The target is a DUF3887 domain-containing protein from Massilia.

Target sequence: MMRSTMRLCCPILLAILTLSGCWLNSVEDQARKLGQRKFTPAAWGSASQVERAEMTASFLDQYDTKNFTRKDIEALLGTQTGYYDYDSNIVYVVGPDTVKNMYGKGYLLIFEANKNNGKIDKVFFDPEVQ

Starting nanobody, numbered sequentially along the chain: QVQLQESGGGLVQPGGSLRLSCAASGSDFVLPDMGWYRQDPGKGRELVALISIGGDTKYAGSVKGRFTISRDNAKNTVYLEMSSLKPEDTAVYYCNARLYLKGQSGTEFWGQGTQVTVSS

Here is the predicted structure of the unmutated complex.
Amino acid sequence: MMRSTMRLCCPILLAILTLSGCWLNSVEDQARKLGQRKFTPAAWGSASQVERAEMTASFLDQYDTKNFTRKDIEALLGTQTGYYDYDSNIVYVVGPDTVKNMYGKGYLLIFEANKNNGKIDKVFFDPEVQ
Amino acid sequence: QVQLQESGGGLVQPGGSLRLSCAASGSDFVLPDMGWYRQDPGKGRELVALISIGGDTKYAGSVKGRFTISRDNAKNTVYLEMSSLKPEDTAVYYCNARLYLKGQSGTEFWGQGTQVTVSS
Repeated sequence: MMRSTMRLCCPILLAILTLSGCWLNSVEDQARKLGQRKFTPAAWGSASQVERAEMTASFLDQYDTKNFTRKDIEALLGTQTGYYDYDSNIVYVVGPDTVKNMYGKGYLLIFEANKNNGKIDKVFFDPEVQ
Repeated sequence: QVQLQESGGGLVQPGGSLRLSCAASGSDFVLPDMGWYRQDPGKGRELVALISIGGDTKYAGSVKGRFTISRDNAKNTVYLEMSSLKPEDTAVYYCNARLYLKGQSGTEFWGQGTQVTVSS
């Protein structure tokens, strides 16, 4: 991975509006807040809900899931554990039970599928990870 | 570094069967797409079969119904079961894998090839 010293910090001008909600908060950035535990399919398969949250950043760094199908996702992450909106979406509940989502407890990690072809075109959390 | 090693090629009579295997090493994660290509002398490589990480398959028309691709994700290994072999199936068969890592999207790996010869 290439490093850039410029990220350090042109500190003043740009850094500071960063973390307060004015900032674009990518799914990858959100996942990193939950941990950076290494993902493998075996570790995920035996992991608790909280441990799965800790692996999500590693998963998203390893795999570009755009255009994956449900079968592709399930081959890596197993049977879905949550629900969001439409049956075509593939959803995993991750993180602690102190977080609430519209269907229950935990963060929903949502692989949103295009309803016409079943391929993943968006990945996000609900609720958003702060 | 991902490395692919084919095995299972050989000489077989028309109508016979072979099973090709390709094991990936140098990676501790499951490779997304794997497949088989083949090459006649003096020609480019042509697709034989592809299989996604989730098990969806695609076949060249010339082998559909006679060849079956499968994979074992735990072993990062792909197989090609070849039946009803014909002289025109004679070629070097190459294993292929594609990697869709962020920052490395579109990277391909190739094996060294295994010879399949169908001759009476």

All structures and binding effects described here are computed, and none has been measured.

## Design 1: F29→L

Predicted affinity for the target after F29→L is about unchanged. In the binder's CDR1, F29 lies against target Y63. Leucine keeps that contact and also touches target Q62, which suggests that an aliphatic side chain can cover this surface about as well as an aromatic ring. With no clear gain, the starting design remains the running best.

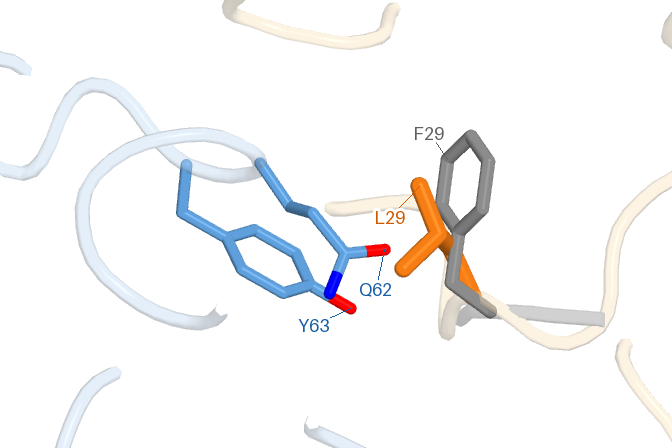
F29→L beside target Q62 and Y63, with the old side chain in gray, the new one in orange and target residues in blue. Only one of the repeated predictions is pictured each time, with dashes for its possible hydrogen bonds; a bond that most other predictions lack is treated as absent in the text.

## Design 2: K102→Q

What K102→Q does to predicted binding is weaken it. K102, in the binder's CDR3, forms a salt bridge with E28 on a target helix. Glutamine is long and polar but has no charge to offer the carboxylate, and the variant cannot be placed reliably on the target. Loss of the ion pair is the likely cause, and K102 stays.

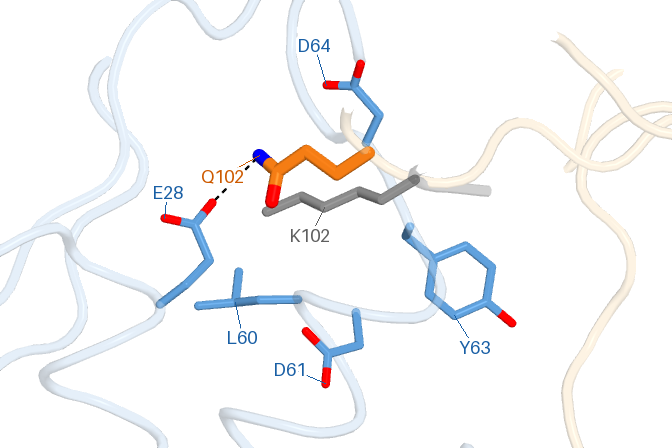
K102→Q with target E28, L60, D61, Y63 and D64.

## Design 3: G54→N

With G54→N, the modelled interface is likely worse than that of the running best. G54, in CDR2, hydrogen-bonds through its backbone to target D72, whereas the asparagine variant has no well-defined bound position. Glycine can approach a surface closely and adopt backbone angles that other residues find costly, so a side chain here may crowd the target helix or distort the loop. The mutation is dropped.

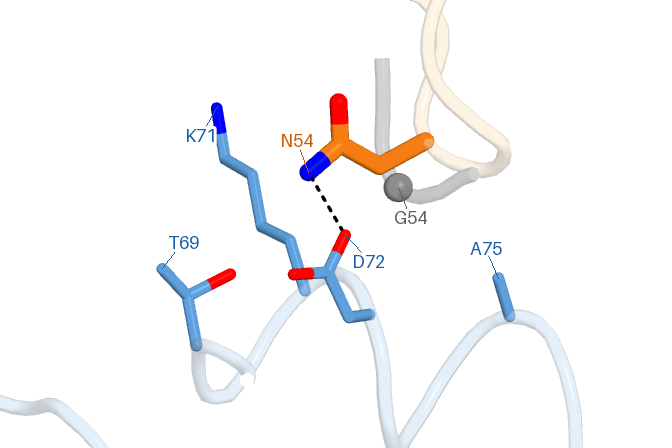
G54→N with target T69, K71, D72 and A75.

## Design 4: L101→R

Computed affinity improves after L101→R. The leucine in CDR3 rests against target Q62, while arginine forms a salt bridge with the neighboring D61. This part of the target is polar and acidic, with D64 also nearby, so a long cationic side chain probably suits it better than a hydrocarbon. The R101 variant becomes the running best.

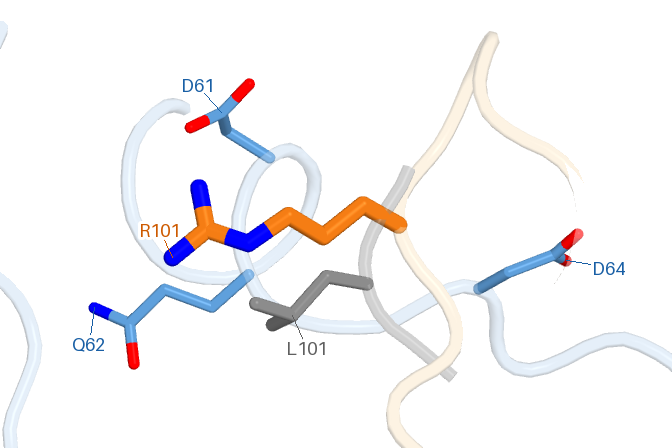
L101→R with target D61, Q62 and D64.

## Design 5: T107→E

T107→E is expected to weaken binding. Neither threonine nor glutamate at this CDR3 position makes lasting contact with the target, so the contacts do not explain the loss. Added negative charge on a loop that faces acidic residues is one possible cause. T107 is kept.

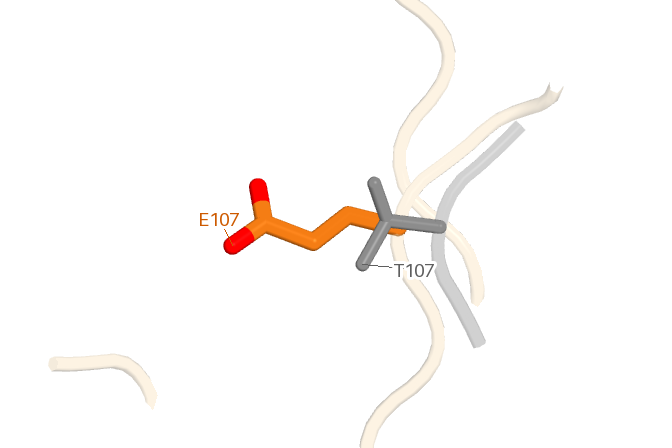
T107→E, with no target residue near enough to be drawn.

## Design 6: S52→D/G54→D

The interface predicted for S52→D/G54→D is far worse than that of the running best. Both original CDR2 residues hydrogen-bond to target D72, S52 with its hydroxyl available and G54 through its backbone. The double mutant has no dependable binding geometry. Two new carboxylates beside D72 would plausibly repel it, although this design alone cannot divide the loss between them. Neither is carried forward.

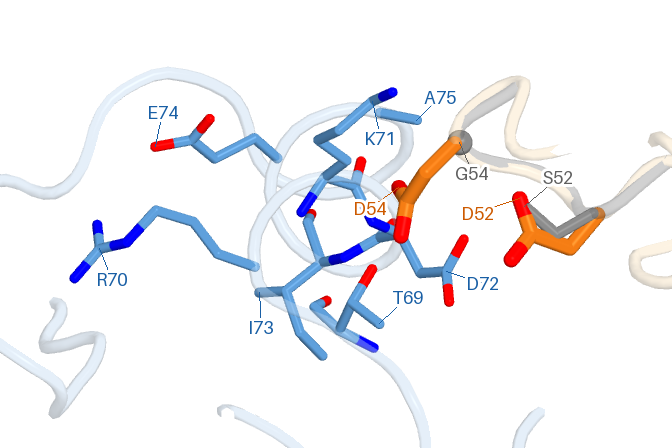
S52→D/G54→D laid onto the earlier design's pose, with target residues T69 through A75, including D72.

## Design 7: G54→E

Predicted affinity after G54→E is greatly reduced. The backbone hydrogen bond from G54 to target D72 gives way to a complex that cannot be modelled with confidence. The loss is larger than with neutral asparagine, consistent with two penalties: a side chain where glycine fits best, and a negative charge beside D72. The nearby target K71 evidently offers no adequate compensation, and G54 stays.

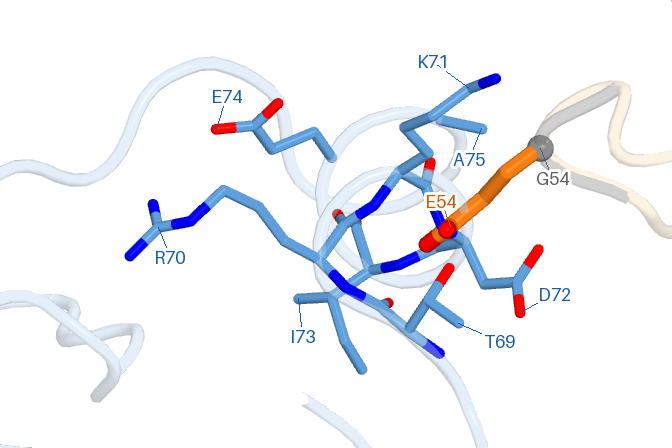
G54→E laid onto the earlier design's pose, with target residues T69 through A75, including K71 and D72.

## Design 8: L99→M

What L99→M does to modelled binding is leave it much as it is. L99 in CDR3 only grazes target Q62, and the longer, more flexible methionine settles against target Y63. Sulfur and an aromatic ring can pair favorably, but here the new contact brings no clear benefit. The running best keeps L99.

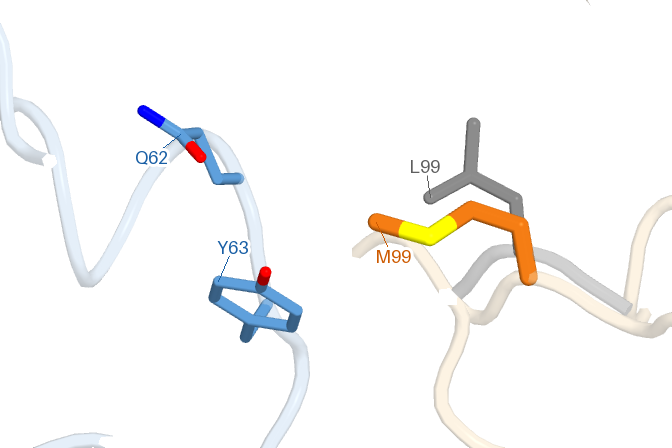
L99→M with target Q62 and Y63.

## Design 9: R101→K

With R101→K, the computed interface is likely on a par with that of the running best. Arginine's salt bridge to target D61 is replaced by glancing contacts between lysine and target D61 and D64. Since both basic residues do about equally well, and arginine improves on leucine, positive charge near this acidic patch may matter more than one exact pairing. R101 is retained.

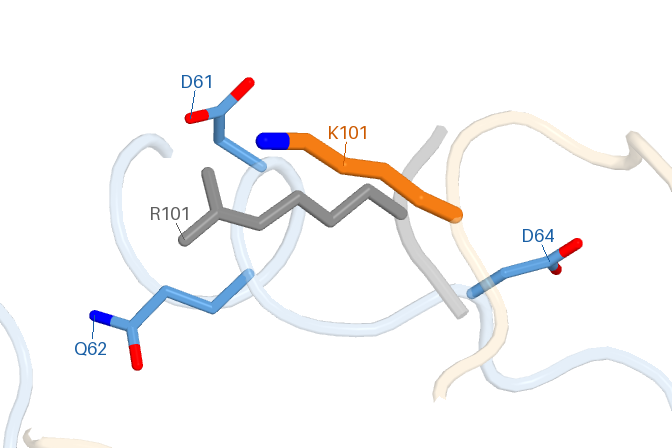
R101→K with target D61, Q62 and D64.

## Design 10: L31→F

Affinity for the target is predicted to improve after L31→F. This CDR1 position has no persistent target contact with either side chain, but binder I53 in CDR2 gains a contact with target A75. The larger ring may act within the nanobody, adjusting how the loops sit, though that is only an inference. F31 joins R101 in the running best.

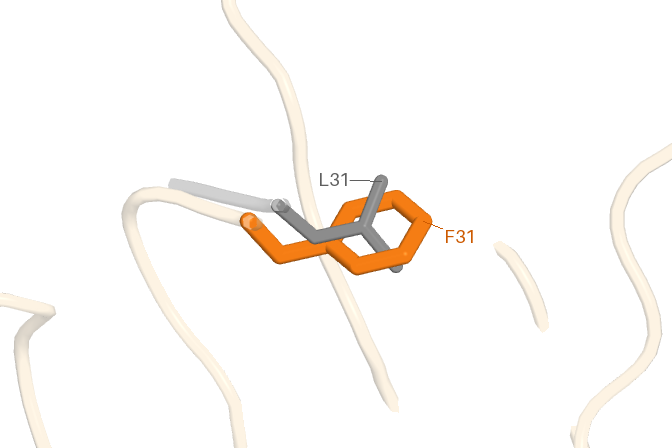
L31→F, with no target residue within drawing range.

## Design 11: Y100→N

The computed effect of Y100→N is to strengthen binding. Y100 in CDR3 makes a backbone-to-backbone hydrogen bond with D64 in a target loop. Asparagine preserves it, adds a side-chain hydrogen bond to the D64 backbone and lies against target F68. Elsewhere, binder R101 gains contact with target Q62, while binder K102 loses its packing against target E28.

A short amide is well suited to bonding with exposed main chain, which probably explains why it does better than the bulky ring. N100 is carried forward.

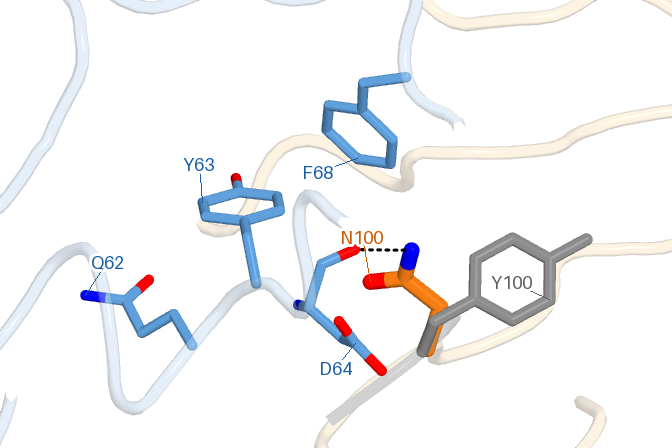
Y100→N with target Q62, Y63, D64 and F68.

## Design 12: G54→D

G54→D gives a modelled interface far worse than that of the running best. In place of glycine's backbone hydrogen bond to target D72, no convincing bound arrangement emerges. Aspartate is nearly the same size as asparagine, so its heavier penalty points to charge, although the two mutations are made in different backgrounds. It also shows that a large loss like that of design 6 can arise without any change at S52. Glycine is kept.

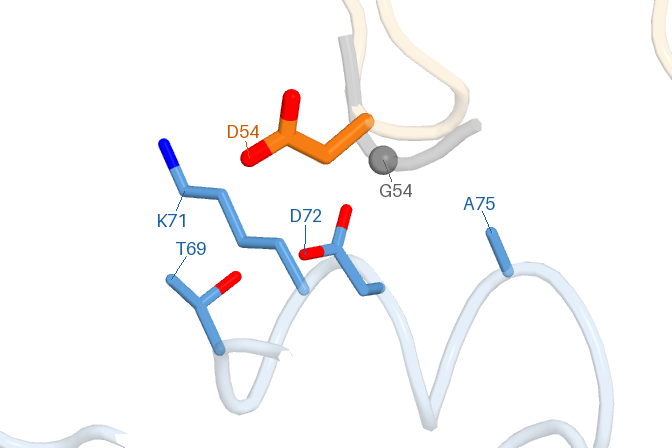
G54→D with target T69, K71, D72 and A75.

## Design 13: V30→L/G54→E

Expected affinity falls sharply after V30→L/G54→E. In the running best, V30 of CDR1 touches target P41 and hydrogen-bonds through its backbone to target Y63, while G54 bonds to target D72. The variant's placement is too uncertain to assign contacts to either new residue. G54→E alone causes a large loss in design 7 and could account for this one, so little can be inferred about leucine. The pair is discarded.

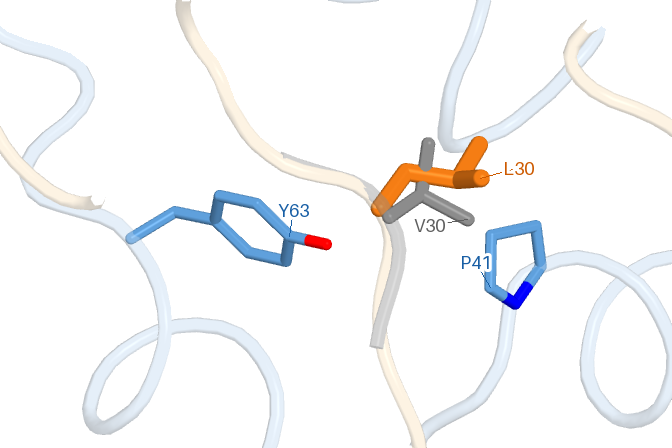
V30→L from the double mutant, laid onto the earlier design's pose, with target P41 and Y63.

## Design 14: S52→D

What S52→D does to predicted binding is weaken it. The serine's hydrogen bond to target D72 is replaced by a close approach of two negative charges. Binder D56 no longer sits close to D72, but removing that like-charge pairing does not rescue the design. Exchanging a hydrogen-bond donor for a carboxylate probably explains the loss, which is smaller than for acidic residues at position 54. S52 stays.

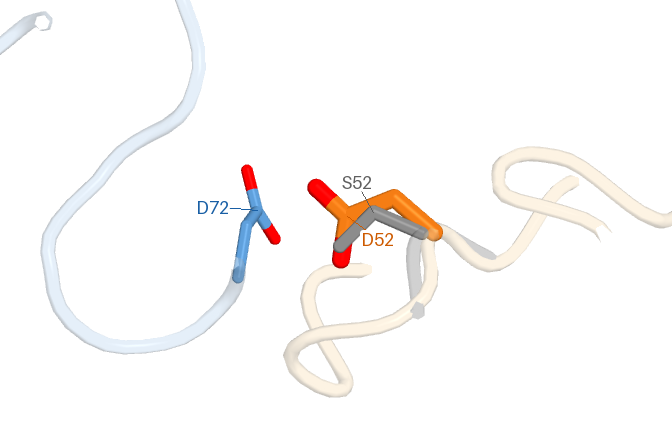
S52→D with target D72.

## Design 15: R98→K/L99→G

With R98→K/L99→G, the computed interface is likely better than that of the running best. Neither CDR3 position holds a steady target contact before or after, and the changes appear in the residues that follow. Binder N100 now lies against target D64, giving up its backbone-to-backbone bond to that residue and its contact with target F68. Binder R101 gains a hydrogen bond to the backbone of target L60 and packs against target D61.

Glycine's flexibility may let the loop settle differently, but neither mutation is tested alone, so the credit belongs to the pair. Both enter the running best.

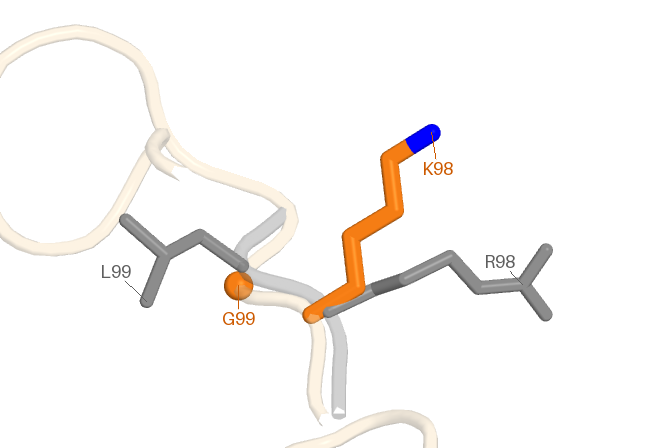
R98→K/L99→G, with no target residue close enough to appear.

## Design 16: V30→L

Predicted affinity after V30→L is essentially unchanged. Leucine keeps both the contact with target P41 and the backbone hydrogen bond to target Y63, while binder F29 loses its contact with target Q62. A main-chain bond can survive a conservative side-chain exchange, which may explain the tolerance. The result also supports G54→E as the source of the loss in design 13. V30 is retained.

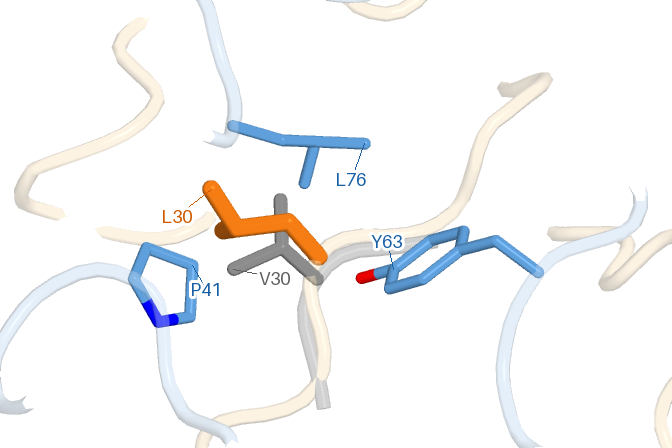
V30→L with target P41, Y63 and L76.

## The resulting nanobody

The best overall is design 15, which carries L31→F/R98→K/L99→G/Y100→N/L101→R. It is predicted to bind far better than the starting nanobody, with a confidently modelled interface.

Final sequence: QVQLQESGGGLVQPGGSLRLSCAASGSDFVFPDMGWYRQDPGKGRELVALISIGGDTKYAGSVKGRFTISRDNAKNTVYLEMSSLKPEDTAVYYCNAKGNRKGQSGTEFWGQGTQVTVSS

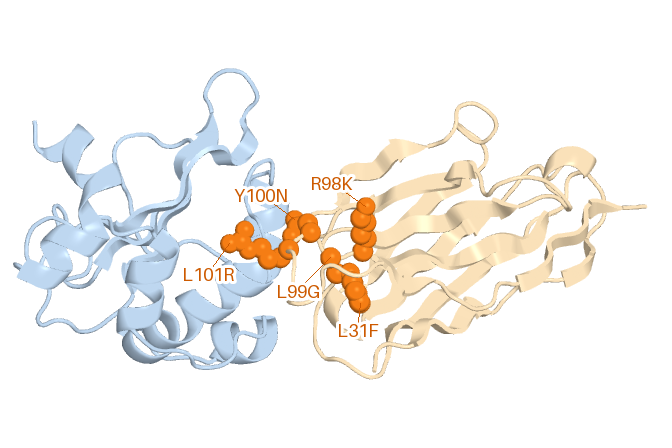
The final complex, with the target in pale blue, the binder in pale orange and side chains that differ from the start as orange spheres.

## What the target asks of a binder

In CDR3, the predictions favor positive charge facing the target's acidic patch. Position 101 accepts arginine or lysine. In the final model, R101 lies along target D61 to D64, bonds to the L60 backbone and forms the salt bridge with E28 that K102 makes at the start. Neutralizing K102 is unfavorable in the starting design. At position 100, asparagine is preferred to tyrosine and bonds to the target D64 backbone.

In CDR1, the models place hydrophobic F29, V30 and P32 on the surface formed by target P41, Q62, Y63 and F68, with leucine tolerated at 29 or 30. V30 also bonds through its backbone to target Y63, and binder D28 pairs with target K38. Away from direct contact, F31 and the K98/G99 pair are favored, possibly because they shape the loops.

In CDR2, the predictions favor serine at 52 and glycine at 54, both bonding to target D72, with I53 between them lying against target D72 and L76. They argue against acidic residues at 52, 54 or 107, and even against neutral asparagine at 54. The largest predicted losses all involve a carboxylate in place of that glycine.